# Designing a minibinder against a DUF4326 domain-containing protein

The target is a DUF4326 domain-containing protein.

Target sequence: METTVVRLRRQGGKVVQDCDVYIGRRCNMGGWNLPESKWANPFKIGTDGTRDEVIQKYYNHIVSKPELISSLHELRGKRLGCWCKPNPCHGDILLYILQQYSNTQS

Starting binder sequence: MSLKLKNLIRKIKIRKEKKKALKKLKKIRKNGDKSYSVDEAVEEMMDKGILDEDDVINMYKILDKELKKIESQ

A model of the two together, with the target as the first chain:
């Protein structure tokens, strides 16, 4: 099963697009009860740099933490839930990293 | 145009869309129509591409809070 990034959605007070693994910041408003994810992006476009700089920072953030690297298998074959689609976001970086670590020689 | 000015313009657009969403929500709920809620308003704003993740989460907070204030008066 392919790993994907999906945008969480509610309509009429009901969840119509859920996820298997939430990858965003804490959200306990709007009918959501989502704790801060260990995969959340701590970097913001503008504040922490350009889009490219934030993407590079997020990449380095993930690959520099052995506990996150050892947890990557948790994401395989899962729907990764965020708020950004169809726009590019940190979920896309996780998909890229997963491809790289499918070869254990990285 | 500078990144500072572009970001200011984006924040102004978000504020305008927030006001528009609240006005629409009040009007539709006054008419008894429950088909348009905070969920739909946030979805429309996300589709416009002006919200980052923090903006989305904050918009849920703002719109839900403002409507609850009005309904509890």
């Amino acid at each position: 099963m392919e790993t994907t990034v999906v945008r969480l959605r509610r309509q009429g007070g009901k969840v119509v697009q859920d996820c298997d693994v939430y990858i965003g910041r804490r959200c306990n408003m709007g009918g959501w009860n989502l704790p801060e994810s260990k995969w959340a992006n701590p970097f913001k476009i503008g504040t922490d740099g350009t889009r490219d700089e934030v993407i590079q920072k997020y990449y380095n953030h993930i690959v520099s933490k052995p506990e996150l690297i050892s947890s990557l298998h948790e994401l395989r074959g899962k729907r990764l839930g965020c708020w950004c689609k169809p726009n590019p976001c940190h979920g896309d970086i996780l998909l890229y990293i997963l491809q790289q670590y499918s070869n254990t020689q990285s | 145009m500078s990144l500072k000015l572009k970001n200011l313009i984006r924040k102004i657009k978000i504020r305008k869309e927030k006001k528009k969403a609240l006005k629409k929500l009040k009007k539709i709920r006054k008419n008894g129509d429950k088909s348009y809620s905070v969920d739909e308003a946030v979805e429309e704003m996300m589709d416009k591409g002006i919200l980052d993740e923090d903006d989305v989460i904050n918009m849920y907070k703002i719109l839900d809070k403002e409507l609850k204030k009005i309904e509890s008066q």

All structures and binding effects described here are computed, and none has been checked by experiment.

## Trial 1: A21T, S37T, K68I

Binder A21 in helix 1, S37 in a loop and K68 in helix 3 have no lasting target contacts. With all three substituted, predicted binding is essentially unchanged. T37 grazes target G12 and binder N7 gains contact with target G46, but the starting design remains the running best.

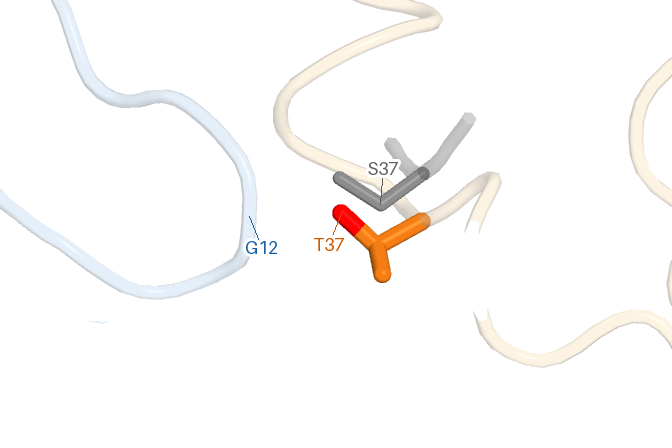
S37T beside target G12, with the old side chain gray, the new one orange and target residues blue. Only one of the repeated predictions is pictured each time, with dashes for its possible hydrogen bonds; the text counts only contacts that most of the models share.

## Trial 2: E43L

Binder E43 in helix 2 forms salt bridges with target R7 and R9. The predicted effect of leucine is about neutral. L43 rests against target R9 and Q11, so new packing may offset the lost charge pairs. It is not kept.

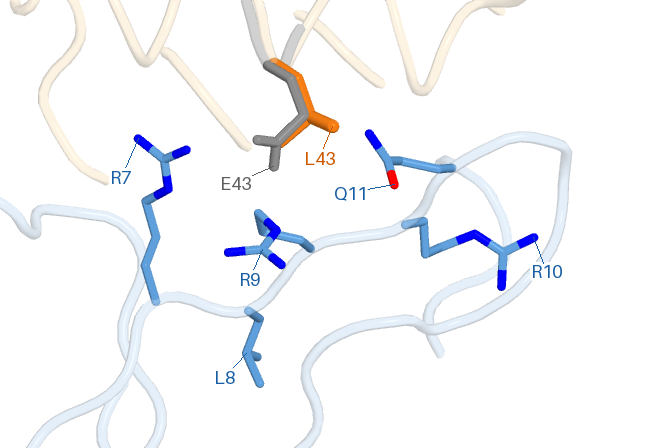
E43L with target R7, R9 and Q11.

## Trial 3: V56K

Binder V56 in helix 3 lies against target W83. The lysine variant is predicted to bind far worse and has no reliable placement on the target. Burying a charge beside the tryptophan ring is probably costly.

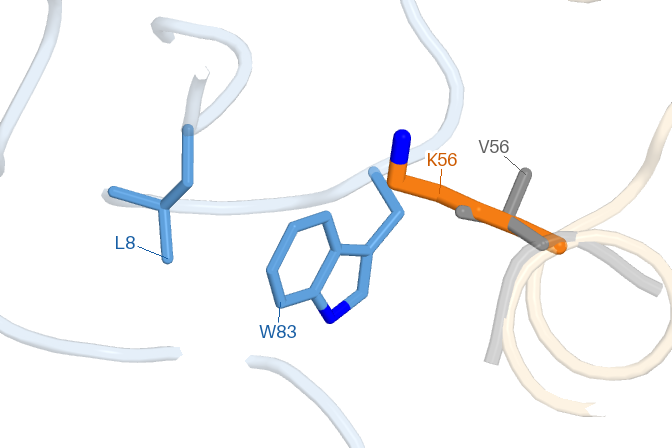
V56K with target L8 and W83.

## Trial 4: K18Y, S37T, E53D

Binder K18 in helix 1 and loop residue S37 lack steady target contacts, while E53 in helix 3 touches target W83 and hydrogen-bonds to the backbone of target R25. Predicted binding is greatly improved, and all three substitutions enter the running best.

D53 keeps the W83 contact but loses the hydrogen bond, while Y18 and T37 stay off the interface. Binder L3, N7 and L51 gain contacts with target G49, G46 and R51, respectively, although binder E40 and Y60 lose theirs with target G12 and G30. The shorter aspartate may let the binder settle differently, but its contribution is not isolated.

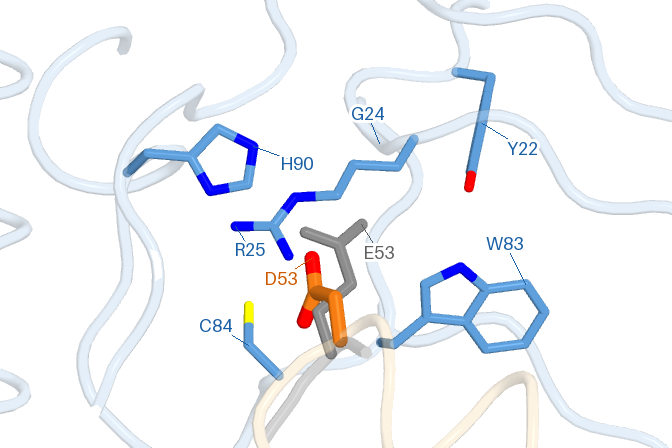
E53D with target R25, W83, C84 and H90.

## Trial 5: N7K

Binder N7 in helix 1 sits against target G46. Lysine is strongly disfavored by the calculation. K7 still touches G46, so the contacts do not explain the result; a long, charged side chain may simply fit poorly against this loop.

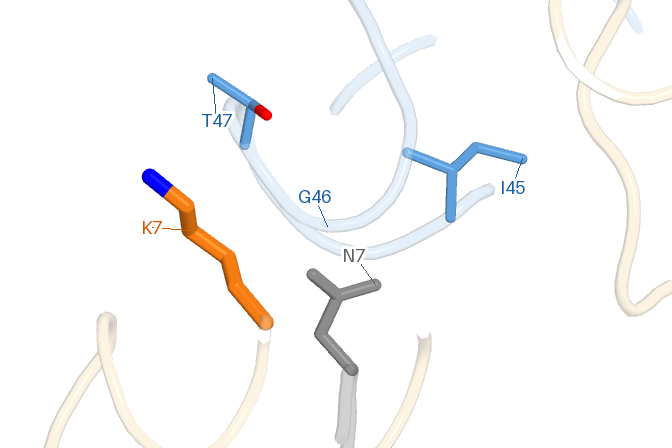
N7K with target I45, G46 and T47.

## Trial 6: R10A, D47N, D53L

Binder R10 in helix 1 touches target I45 and hydrogen-bonds to its backbone, D47 in helix 2 pairs with target R7, and D53 meets target W83. The predicted effect is strongly negative, and no dependable complex emerges. Lost polar interactions are a plausible cause, though the substitutions cannot be judged separately.

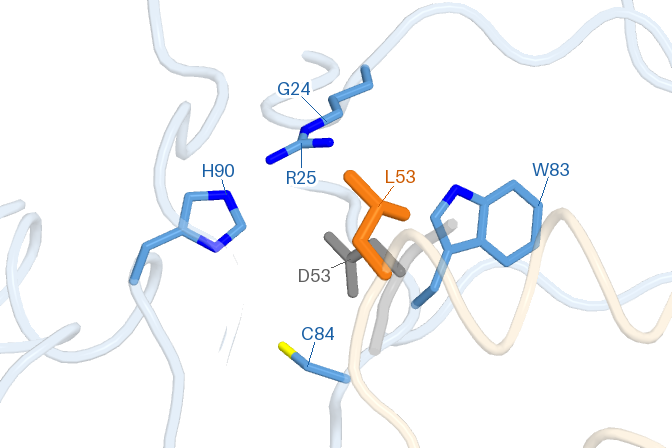
D53L with target R25, W83 and H90.

## Trial 7: D47E, L51R, Y60K

Binder D47 pairs with target R7, and loop residue L51 hydrogen-bonds through its backbone to target R51. Binder Y60 in helix 3 nestles among target R10, M29, W32 and W83. This variant is predicted to bind much worse, and its position is uncertain. New positive charges near target arginines and the missing aromatic ring could both contribute.

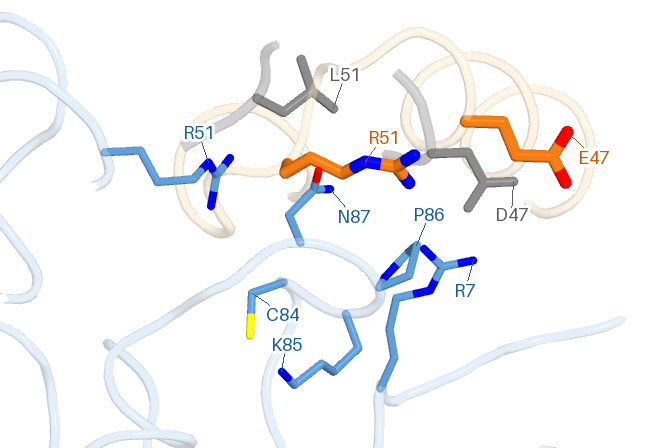
L51R and D47E, laid onto the earlier design's pose, with target R7, R51 and P86.

## Trial 8: R10G, D39E, Y60I

Binder R10 holds target I45, and Y60 sits by the target's tryptophans. Binder D39 in helix 2 pairs with target R10, touches Q11 and hydrogen-bonds to the target backbone at G12 and G13. The combination is predicted to impair binding severely, leaving no trustworthy arrangement. Glycine may weaken the helix, glutamate may overreach the loop, and isoleucine may cover less surface.

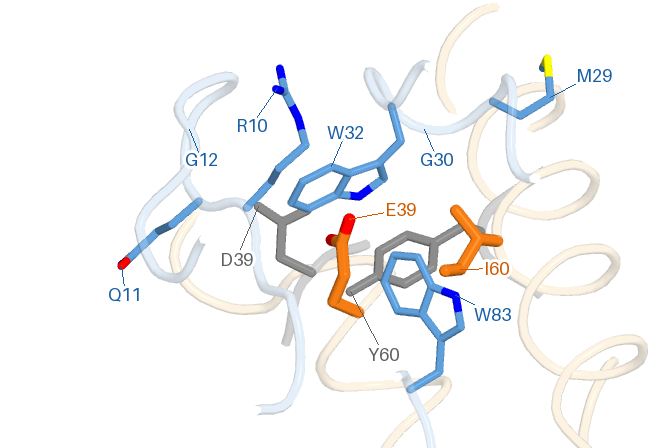
D39E and Y60I with target R10, G12, M29, W32 and W83.

## Trial 9: D47E

Binder D47, the salt-bridge partner of target R7, is lengthened by one carbon. Predicted binding is reduced. E47 loses the bridge and only brushes target P86, while binder E43 loses its packing against target R9. Since the charge is preserved, geometry appears to matter.

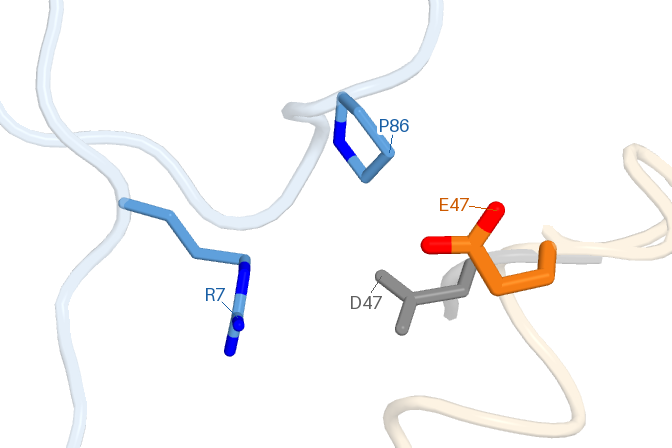
D47E with target R7 and P86.

## Trial 10: V38W, E43Y, D47W

In binder helix 2, V38 skims target R10, while E43 and D47 pair with target R9 and R7. The aromatic set is heavily disfavored by the calculation, which finds no convincing complex. Bulky rings probably substitute poorly for acids along this arginine-rich strand.

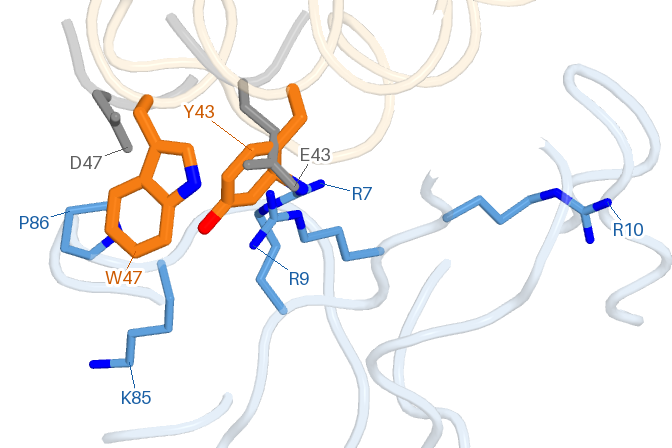
E43Y and D47W with target R7, R9 and P86.

## Trial 11: D47K

This substitution reverses the charge of binder D47, opposite target R7. The variant is predicted to bind worse. K47 finds no stable contact, and binder E43 again loses its packing against target R9. Glutamate and lysine both forfeit the R7 bridge, suggesting that its loss is the shared cause.

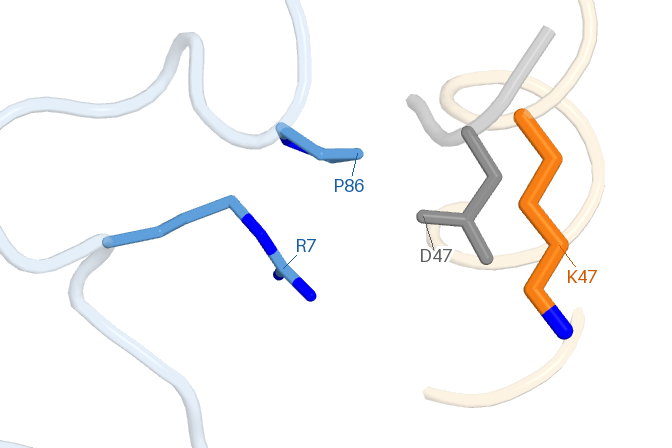
D47K with target R7 and P86.

## Trial 12: E43M, V56A, Y60F

Binder E43 pairs with target R9, while V56 and Y60 both touch target W83. Predicted binding is sharply reduced, with no well-defined binding mode. Leucine was tolerated at binder position 43 in the starting design, so the smaller alanine or the missing tyrosine hydroxyl may matter more, but neither is tested alone.

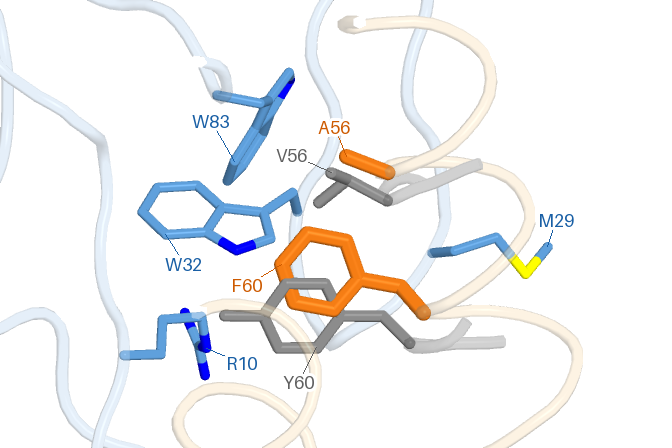
Y60F and V56A with target R10, M29, W32 and W83.

## Trial 13: M46K

Binder M46 in helix 2 contacts target R7 and W83, and its backbone hydrogen-bonds to target N87. With lysine, predicted binding is roughly unchanged, and methionine stays.

K46 lies against target R7 and hydrogen-bonds to the backbone of target L8, perhaps compensating for the like charges. Elsewhere, the binder gains contacts with target G12, R25 and G30 and loses some with target R10 and R51.

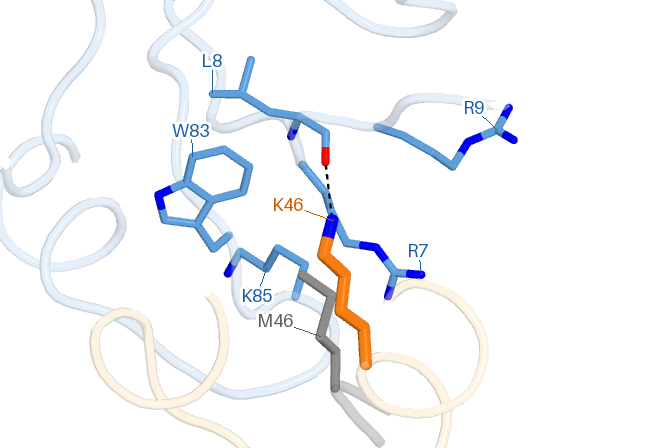
M46K with target R7, L8 and W83.

## Trial 14: E43M, I57M, Y60F

Binder E43 pairs with target R9, I57 in helix 3 touches target C27 and M29, and Y60 shares M29 while reaching the target's tryptophans. The predicted effect is strongly negative, and the binder cannot be placed reliably. E43M and Y60F recur from trial 12, which casts suspicion on them without clearing I57M.

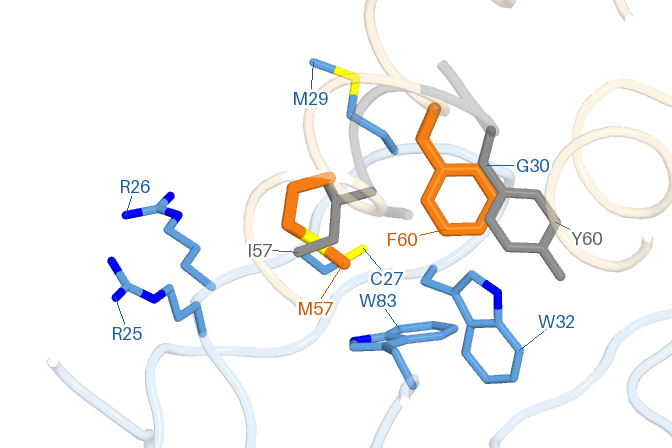
Y60F and I57M with target C27, M29, W32 and W83.

## Trial 15: L3S

Binder L3 in helix 1 covers target G49 and T50. Serine is predicted to impair binding. S3 only grazes target G46. The binder also loses the D39 salt bridge and Y60 packing with target R10, and the L51 hydrogen bond to target R51. Leucine's nonpolar bulk may help steady the wider interface.

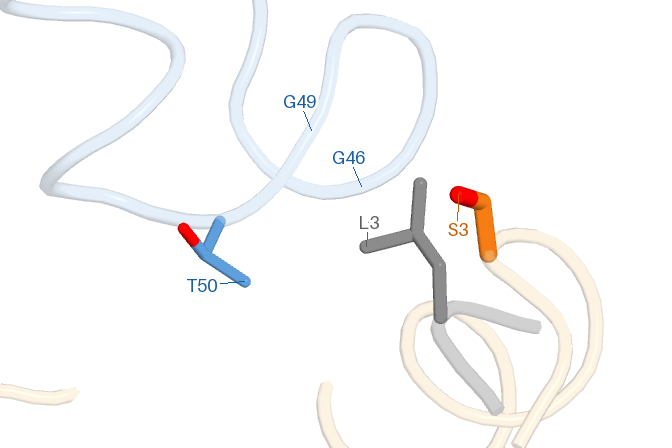
L3S with target G46, G49 and T50.

## Trial 16: I28L

Binder I28 in helix 1 has no persistent target contact. The leucine variant is predicted to bind far better and becomes the running best. L28 also stays off the interface, while binder D52 gains packing against target K44. A shift within the binder is possible, but the contacts do not readily explain so large an effect.

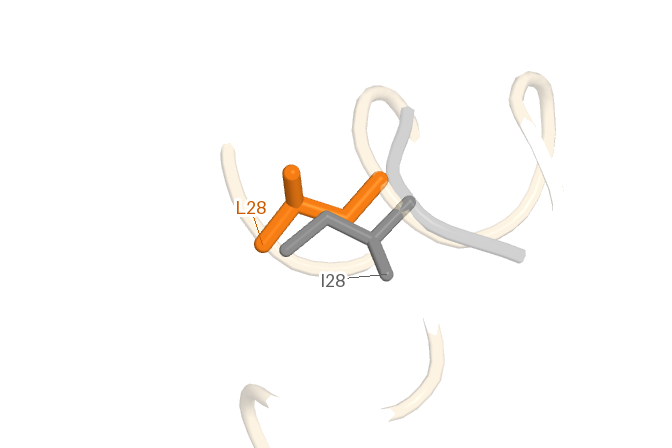
I28L, with no target residue near enough to be drawn.

## The final design

The overall best carries K18Y, I28L, S37T and E53D, and is predicted to bind far better than the start, with a confidently modeled interface.

Final binder sequence: MSLKLKNLIRKIKIRKEYKKALKKLKKLRKNGDKSYTVDEAVEEMMDKGILDDDDVINMYKILDKELKKIESQ

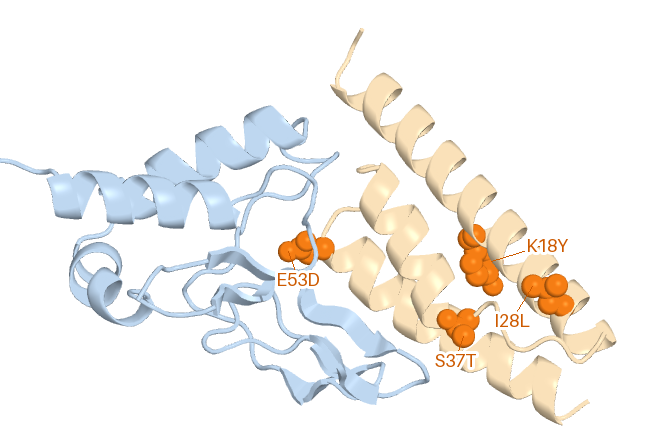
The final complex, with the target pale blue, the binder pale orange and side chains that differ from the start as orange spheres.

## What this target wants from a binder

The predictions favor acids facing the target's basic residues: binder D39 and D64 at target R10, E43 at target R9, D47 at target R7, and D52 and D54 around target R25 and K44. Binder position 47 prefers aspartate even to glutamate, whereas 43 tolerates leucine and 46 accepts methionine or lysine.

They also favor nonpolar and aromatic packing by binder V56, I57 and Y60 across target C27, M29, W32 and W83, with the short binder D53 alongside. In helix 1, nonpolar L3, neutral N7 and hydrogen-bonding R10 hold the target loop from I45 to T50. Leucine is preferred at binder position 28, outside the interface.

The calculations argue against lysine at binder positions 7, 47 and 56, and against serine at 3. Every combination that replaces binder R10 or Y60 is also disfavored, so both are best retained, although their individual contributions remain unresolved.